Mutations in a minibinder against a bacterial DNA ligase D polymerase domain

The binder covered a largely helical surface of its target, a bacterial DNA ligase D polymerase domain-containing protein, where nonpolar side chains lay among charged ones. All structures and binding effects described here were predicted by computation, and none was measured in a laboratory.

Target sequence: MPLSWGCVTTSARRTACARALPDSGWAPSGRGGADATSRERVPATPAGPSTPASPPRGRAGGRTRASRSSSSTAPDPAGRDERRVVITNPKKVFWPDEGYTKSDLIDYYDSVSPWLLPYLRDRPLVLTRYPDGIKGKSFFQKDAPGWIPSWIRTARIHSDDVGRDIDYFIVDDRESLRYVVNLGTIPLHLWSSRLPSLDHPDWLVLDLDPKGAPFTDVVKVARALHGLLDELALPSYVKTSGATGLHILLPLGARYDYEVTRTFARLLAVMGVEAEPAISTIARPLRSRGGKVYIDFGQNGRGQTIVAPFSVRPLPGAPVSCPLRWEEVTAKLDPARFTIRTAPARFEKLGDPLAPVLSGRIDVAVALRKLERRVAPDR

Starting binder sequence: MTQEEKEKEAARNKKKWKKARRKFLKAFFAYVEGVYEYDKEFKEIVEEFEDTSLAYMESVDKL

Co-folded model of the target and the binder:
Amino acid sequence: MPLSWGCVTTSARRTACARALPDSGWAPSGRGGADATSRERVPATPAGPSTPASPPRGRAGGRTRASRSSSSTAPDPAGRDERRVVITNPKKVFWPDEGYTKSDLIDYYDSVSPWLLPYLRDRPLVLTRYPDGIKGKSFFQKDAPGWIPSWIRTARIHSDDVGRDIDYFIVDDRESLRYVVNLGTIPLHLWSSRLPSLDHPDWLVLDLDPKGAPFTDVVKVARALHGLLDELALPSYVKTSGATGLHILLPLGARYDYEVTRTFARLLAVMGVEAEPAISTIARPLRSRGGKVYIDFGQNGRGQTIVAPFSVRPLPGAPVSCPLRWEEVTAKLDPARFTIRTAPARFEKLGDPLAPVLSGRIDVAVALRKLERRVAPDR
Amino acid sequence: MTQEEKEKEAARNKKKWKKARRKFLKAFFAYVEGVYEYDKEFKEIVEEFEDTSLAYMESVDKL
């Protein structure tokens, strides 16, 4: 991810957006510590050599070799039995106010796995682990520890923000999902690209972040963007962030690299602000947002992440990132109603309205030609 | 600033923004088609598009 893109967006504003190295894609929380998410070494992580410089030889390092990446999915009764995850601490309370336990979280992810797993397949995954629930300490996990079972798939990928090759979790099946949730993972954050084409995302994302604006303003901005996308004949899909905002996704089918994707997302974000200038902005500094909805196109970079559809958020109520139909994006929409308790019944009834994002693709050049004709000088 | 001065500023910024937007759309289309690869010049075109967009919208807020 070129550092100059962030600087380009803010250099005319004299905003200090210069990044010394590419920023983590999921760091829209800014590492402020207010959300209690921390990459810092949490004592709950077993102490082992985690240096990824070379494949370790023994168990002492806790490292599993790259050859351990399980590519075999053939049914094997003994292998299937050996892959069964034994749930630890199932009664540990993760949501103290609601009384929801680790087993409630695991049961939720089991129930939604048919819809969630297609989004996880072949994607580098970033975990945020909460071994003692939402009020306890948490930490990020990008680099899979060496002590994980050999049947857990990983992929060795260069991480710009870590500055070396690391082994990302790749969660392709229900038992692997159960394993990472049993580690205390609550939210699941995904790259926008898949193996083997990691430089070419299969979706573009616009993150509508209110940052103090009312949620009804988020709805207005989302509807304005939807109207624009419809005029351009661009299919788009929407989900709650699971926190305070909405995510709009456009299918790319891995046709374009991240530079094209982010530049197109920037254009769409500017057009969104043109449509709702009183309530939306693309200004990155929080104080420059003026109580407006931030249209964030910056998550469209290699190694940057968004929360997965169906993912649980580590917030009171155990809300989830819920795929929506566009007709549900109205002033009556309340994202807090979609929780680990309420959402499974909805998914059984409605399925996944976001699923077409996984198989469609837009034509950016066609869209740009339409836009160029619309802004041509009057005659 | 008087209301008239605010309106003149917004009109100037709109004109700059529309010009930068046209240049951006042309350059970006060429970039998507693989014809345009000069990183410095393309980055300047993108920067000017974003800067003029923010300046115009800020001036509209003052109205």
């Amino acid at each position: 991810m070129p550092l100059s893109w962030g600087c380009v967006t803010t250099s005319a504003r004299r905003t200090a957006c210069a990044r010394a190295l590419p920023d983590s894609g999921w760091a829209p929380s800014g590492r402020g510590g207010a959300d209690a998410t921390s990459r810092e070494r949490v004592p709950a992580t077993p102490a082992g050599p985690s240096t990824p410089a070379s494949p370790p030889r023994g168990r002492a390092g806790g490292r599993t070799r790259a050859s351990r990446s399980s590519s075999s999915t053939a049914p094997d009764p003994a292998g299937r039995d050996e892959r069964r995850v034994v749930i630890t601490n199932p009664k540990k309370v993760f949501w103290p106010d609601e009384g929801y336990t680790k087993s409630d979280l695991i049961d939720y992810y089991d129930s939604v796995s048919p819809w969630l797993l297609p989004y996880l397949r072949d994607r580098p995954l970033v975990l945020t682990r909460y071994p003692d629930g939402i009020k306890g300490k948490s930490f990020f996990q990008k680099d899979a520890p060496g002590w994980i079972p050999s049947w857990i798939r990983t992929a060795r990928i260069h991480s710009d923000d870590v500055g070396r090759d690391i082994d990302y979790f790749i969660v392709d099946d229900r038992e692997s999902l159960r394993y990472v949730v049993n580690l205390g993972t609550i939210p699941l954050h995904l790259w926008s690209s898949r193996l083997p084409s990691l430089d070419h995302p299969d979706w573009l994302v616009l993150d509508l972040d209110p940052k103090g604006a009312p949620f009804t303003d988020v709805v207005k901005v989302a509807r304005a963007l939807h109207g624009l996308l419809d005029e351009l004949a661009l299919p788009s899909y929407v989900k709650t962030s699971g926190a305070t905002g909405l995510h709009i996704l456009l299918p790319l089918g891995a046709r374009y690299d991240y530079e094209v994707t982010r530049t197109f997302a920037r254009l769409l974000a500017v057009m969104g602000v043109e449509a709702e200038p009183a309530i939306s902005t693309i200004a990155r500094p929080l104080r420059s947002r003026g109580g407006k909805v931030y249209i964030d196109f910056g998550q469209n970079g290699r190694g940057q992440t968004i929360v997965a559809p169906f993912s649980v958020r580590p917030l009171p109520g155990a809300p989830v990132s819920c795929p929506l139909r566009w007709e549900e994006v109205t002033a009556k929409l309340d994202p807090a109603r979609f929780t680990i308790r309420t959402a499974p019944a909805r998914f059984e009834k409605l399925g996944d309205p976001l699923a077409p994002v996984l198989s469609g693709r837009i034509d950016v050049a066609v869209a740009l030609r339409k836009l160029e004709r619309r802004v041509a000088p009057d005659r | 600033m008087t209301q008239e001065e605010k309106e003149k500023e917004a009109a100037r910024n709109k004109k700059k923004w529309k010009k930068a937007r046209r240049k951006f759309l042309k350059a970006f289309f060429a970039y998507v088609e693989g014809v345009y690869e000069y990183d410095k010049e393309f980055k300047e075109i993108v920067e000017e598009f974003e800067d003029t967009s923010l300046a115009y919208m800020e001036s509209v807020d003052k109205l």

The 63-residue binder presented two helices. The first lay mainly against target V260 to L267 and V364 to R369, and the second against target R266 to E274 and I282. A script chose the mutations, all in the binder. Each step was compared with the baseline, the best design up to that point.

Step 1. M57K/D61Q altered the end of the second helix, where M57 touched target V273 and E274, and D61 formed a salt bridge with target K292. Predicted binding was about the same, and the starting design remained the baseline. K57 hydrogen-bonded to the backbone of target S280 but approached the like-charged K292, while Q61 gave up the salt bridge. Gains and losses may have cancelled.

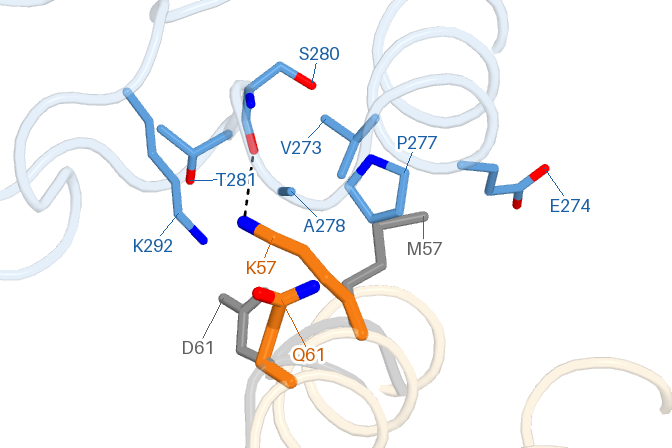
M57K/D61Q near target V273, E274, P277, S280 and K292, with old side chains in gray, new ones in orange and target residues in blue. Throughout, dashed lines are the polar contacts of just the one model drawn; the text follows the consensus of the predictions, so the two can differ.

Step 2. A10V/K18E replaced two first-helix residues that had no stable contact with the target. The design was predicted to bind better and became the baseline. Neither new residue made a steady contact, but the binder moved, bringing its R21 against target W5 and its E50 more snugly against target R266. Any benefit was presumably indirect and could not be assigned to either mutation.

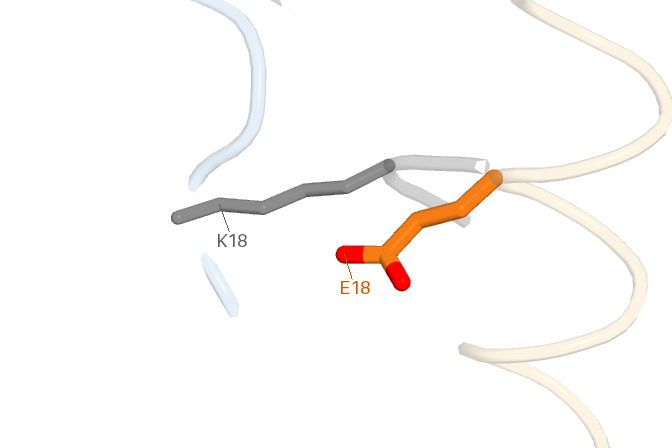
K18E, with no target residue close enough to be drawn.

Step 3. E33V/L54W changed one residue in each helix: E33 rested on target A365, and L54 on target I282. The pair was predicted to weaken binding and was dropped. V33 only grazed A365, W54 reached target I282 and R284, and the binder settled in a different orientation. The indole may have been too bulky, although the loss of E33 could also have contributed.

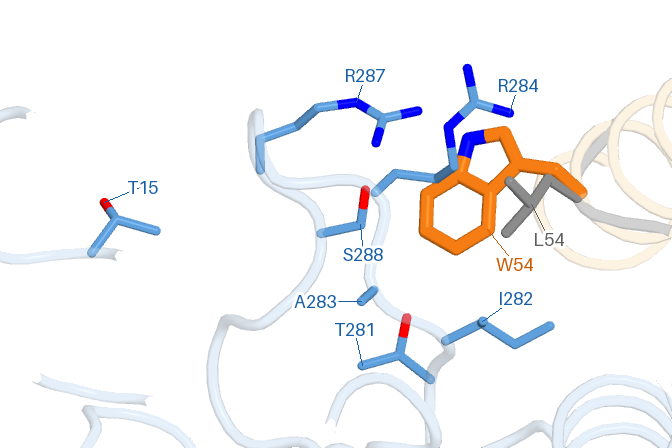
L54W among target T281, I282, A283 and R284.

Step 4. F29I/M57I placed branched side chains where F29 had covered target A365, L368 and R369, and M57 had met target V273. The mutations were predicted to be harmless but offered no gain, so the baseline stood. In a new binding arrangement, I29 touched target L368, R369 and E372, and I57 touched target V270, V273, T281 and I282. Both sites appeared to accept other hydrophobic shapes.

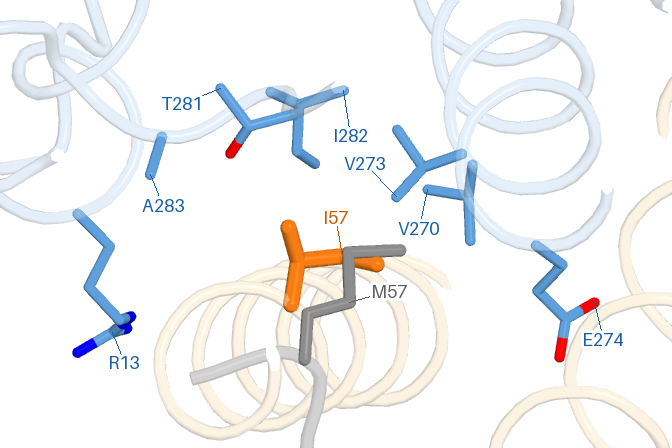
M57I beside target V270, V273, T281 and I282.

Step 5. F49W/S53R enlarged two second-helix residues. F49 lay against target W5, L267 and V270, and S53 against V270. The modelled interface neither improved nor deteriorated, and the pair was not kept. W49 still covered L267 and V270, and R53 stayed on V270, but binder F28, L54 and M57 lost contact with target V364, I282 and V273, respectively. The extra bulk seemed to displace the binder without adding useful packing.

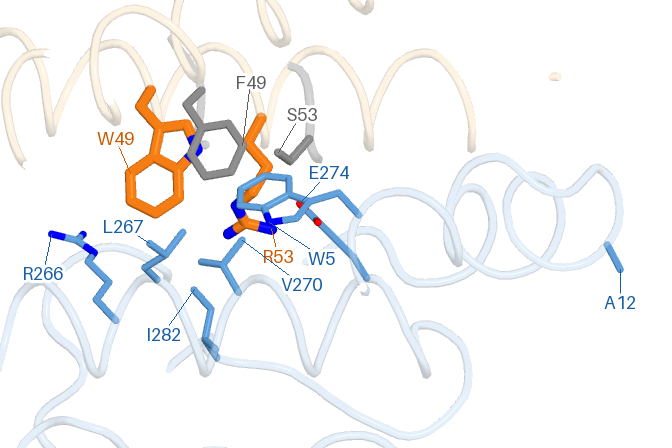
F49W/S53R with target W5, R266, L267, V270 and E274.

Step 6. E47D/S53F shortened an acidic side chain that had no steady target contact and replaced the serine next to target V270. The modelled interface improved, and both mutations entered the baseline. D47 remained out of contact, whereas F53 spread across target V270, V273, E274 and I282. The ring probably filled a largely nonpolar patch that serine was too small to cover and arginine had not exploited, although S53F was never tested alone.

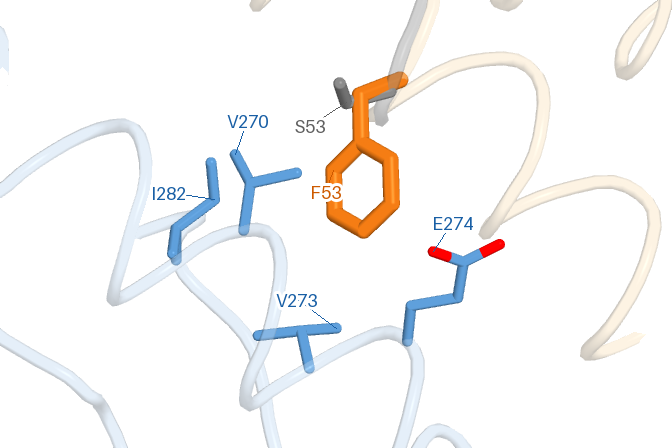
S53F with target V270, V273, E274 and I282, the old binder superimposed on the new pose.

Step 7. R21I/F29H modified the first helix, where R21 leaned on target W5 and F29 on target A365, L368 and R369. Predicted binding changed little, and the baseline was retained. I21 only brushed target L267, while H29 kept the phenylalanine's partners and added a hydrogen bond to target E372. Position 29 thus seemed to tolerate a polar ring, perhaps because charged target residues lay alongside.

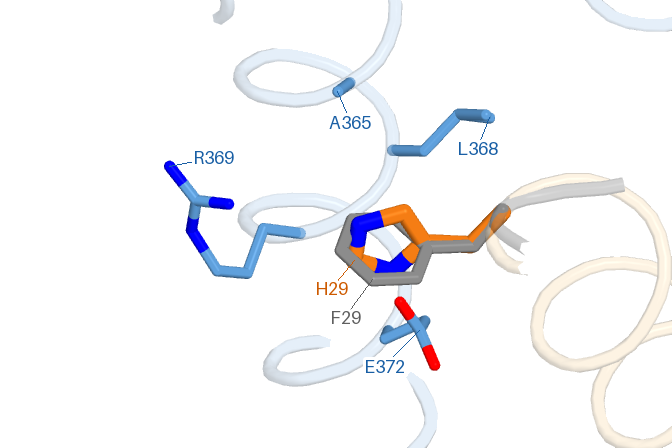
F29H next to target A365, L368, R369 and E372.

Step 8. F42S/F49A removed two rings from the second helix. F42 had only skimmed target T263, while F49 sat on target L267 and V270. This design was predicted to bind worse and was discarded. Neither small residue held a target contact, and new polar bonds from binder W17 and R21 to target E274 did not make up the difference. Uncovering L267 and V270 was the likelier cost, though F42S may have shared in it.

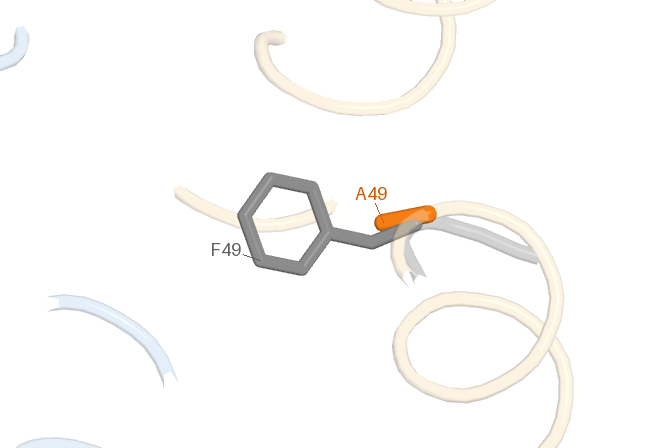
F49A, with the old binder overlaid on the new pose and no target residue near enough to show.

Step 9. F28W/V60A enlarged a residue nestled among target V260, T263, F264, V364 and L368, and trimmed one that touched target L21. Predicted binding weakened sharply, and the pair was rejected. W28 reached target L267 but lost V260, and A60 no longer met the target. The pocket may have been too tight for an indole, but this step could not separate that from the loss at position 60.

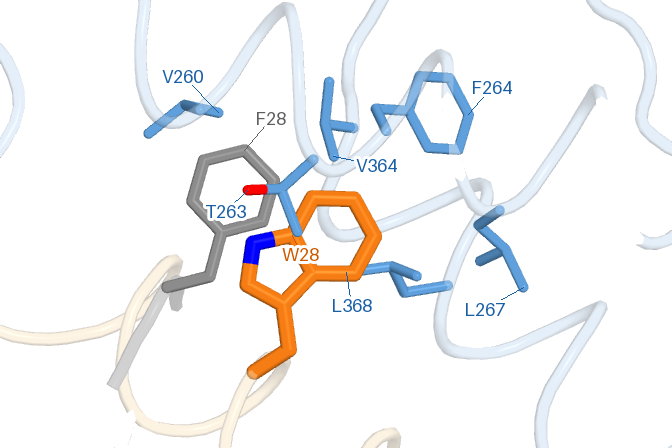
F28W surrounded by target V260, T263, F264, L267, V364 and L368.

Step 10. E18R/F49Y reversed the charge of a residue that grazed target L3 and added a hydroxyl to the ring on target L267 and V270. The combination was predicted to be neutral, leaving the baseline in place. R18 made no lasting contact, and Y49 kept both partners. Together with steps 5 and 8, this suggested that position 49 needed a large nonpolar face, which any of the tested aromatics could supply.

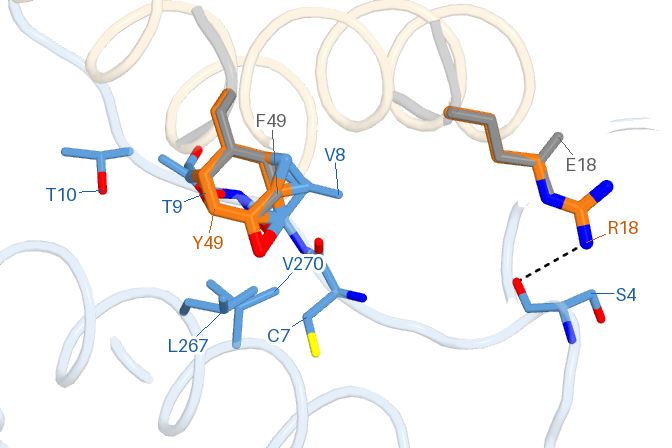
F49Y/E18R with target S4, C7, V8, T9, T10, L267 and V270.

Step 11. F28W/E50S changed the phenylalanine in the pocket between target V260 and L368, along with the glutamate that formed a salt bridge with target R266 and touched target I282. The modelled interface deteriorated greatly, and neither mutation was kept. W28 again lost V260. S50 hydrogen-bonded to R266, while binder D47 took over the salt bridge. Because that charge pairing was replaced and step 9 had fared similarly, F28W was the likelier cause.

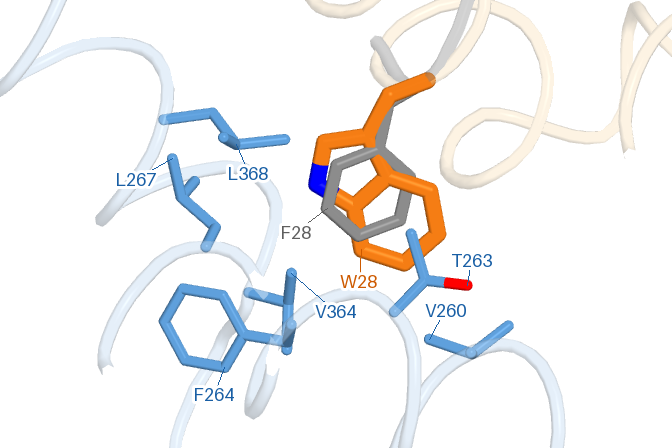
F28W amid target V260, T263, F264, L267, V364 and L368, with the old binder laid over the new pose.

Step 12. W17F/R21K made conservative changes in the first helix, where W17 touched target V270 and E274, and R21 touched target W5. Binding was predicted to be essentially unchanged, so the baseline held. F17 preserved the tryptophan's contacts. K21 formed a salt bridge with E274, but binder E18 also came near that acidic residue, and repulsion may have offset the gain.

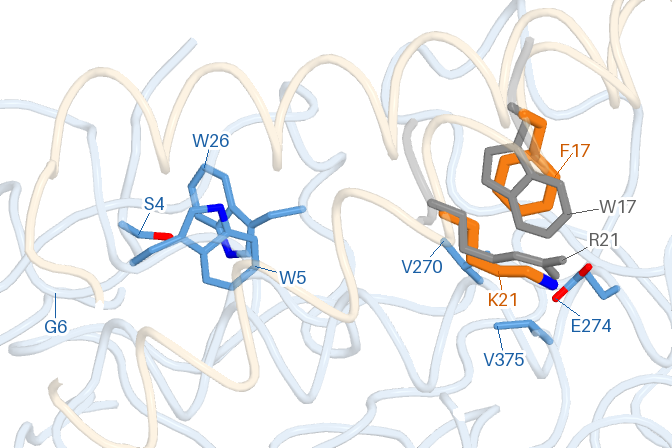
R21K/W17F near target W5, V270, E274 and V375.

Step 13. E18R/L63I altered two residues with only glancing contacts, E18 to target L3 and the terminal L63 to target A20. The pair was predicted to be harmless, without improving on the baseline, and was set aside. Neither replacement engaged the target, and binder R21 left target W5. As in step 10, a negative charge at position 18 appeared dispensable.

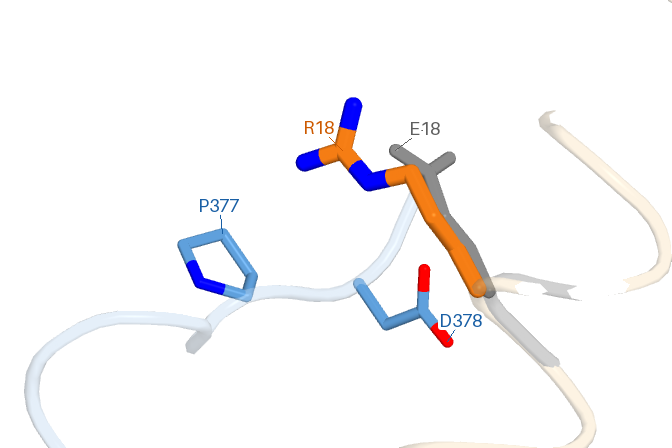
E18R with target P377 and D378, the old binder superimposed on the new pose.

Step 14. R21K/Y56F replaced the arginine on target W5 and removed the hydroxyl from a tyrosine that lightly touched target E274. The design was predicted to bind much worse and was not carried forward. The binder adopted a different pose, with K21 against target L368 and F56 against W5. Since R21K had been tolerated in step 12, suspicion fell on Y56F or the combination, but the contacts did not explain so large a loss.

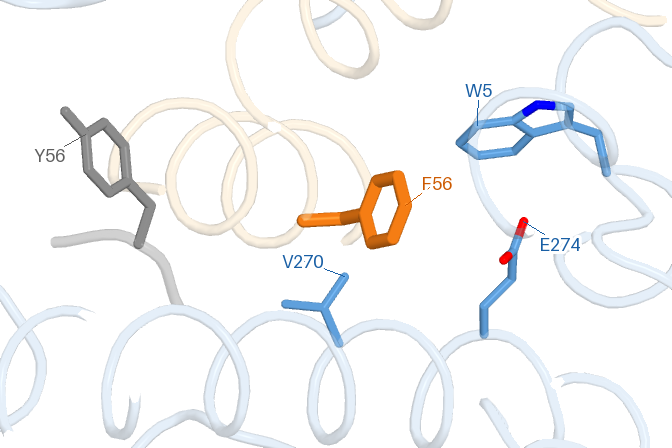
Y56F with target W5, V270 and E274, the old binder overlaid on the new pose.

Step 15. R22K/Y31A changed a first-helix residue with no steady target contact and truncated the tyrosine lying on target V260. The modelled interface was about as good as before, and the baseline stayed. Neither new residue held a contact with the target. Binder F28 and V32 also lay against V260 in the baseline, which may have made the tyrosine redundant.

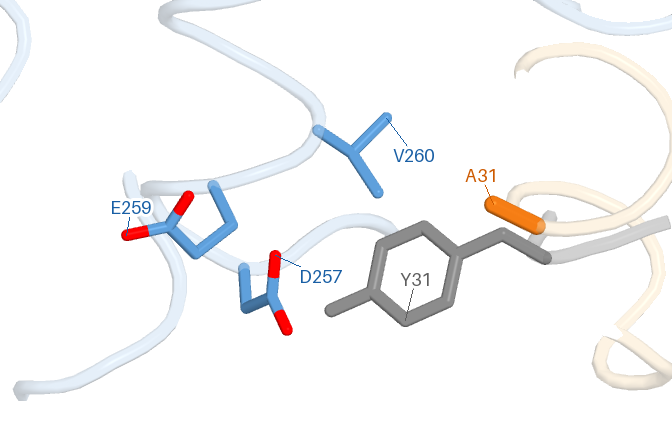
Y31A beside target D257, E259 and V260.

The best design overall was that of step 6, carrying A10V/K18E/E47D/S53F. It was predicted to bind far better than the starting design, and its interface was modelled with confidence.

Final binder sequence: MTQEEKEKEVARNKKKWEKARRKFLKAFFAYVEGVYEYDKEFKEIVDEFEDTFLAYMESVDKL

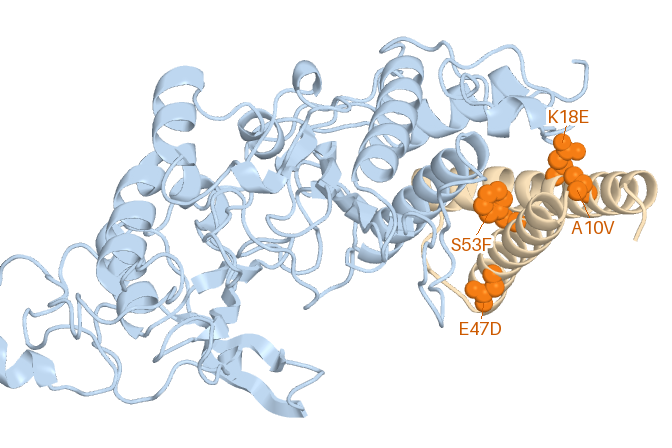
The final complex, with the target in pale blue, the binder in pale orange and side chains that differ from the start as orange spheres.

The predictions favored a binder that covered this target's nonpolar patches with well-fitted rings: phenylalanine at position 28 among target V260, T263, F264, V364 and L368, an aromatic at 49 over target L267 and V270, and phenylalanine at 53 over target V270, V273 and I282. Binder F24, V32 and L54 extended this packing, while E50 and D61 paired with target R266 and K292, although neither salt bridge was shown to be essential. Binder positions 17, 18, 22, 29, 31 and 57 were more permissive, and added polar bonds brought no clear predicted gain. The models argued most consistently against tryptophan at 28, and more tentatively against alanine at 49, tryptophan at 54 and phenylalanine at 56, each tested only alongside another mutation.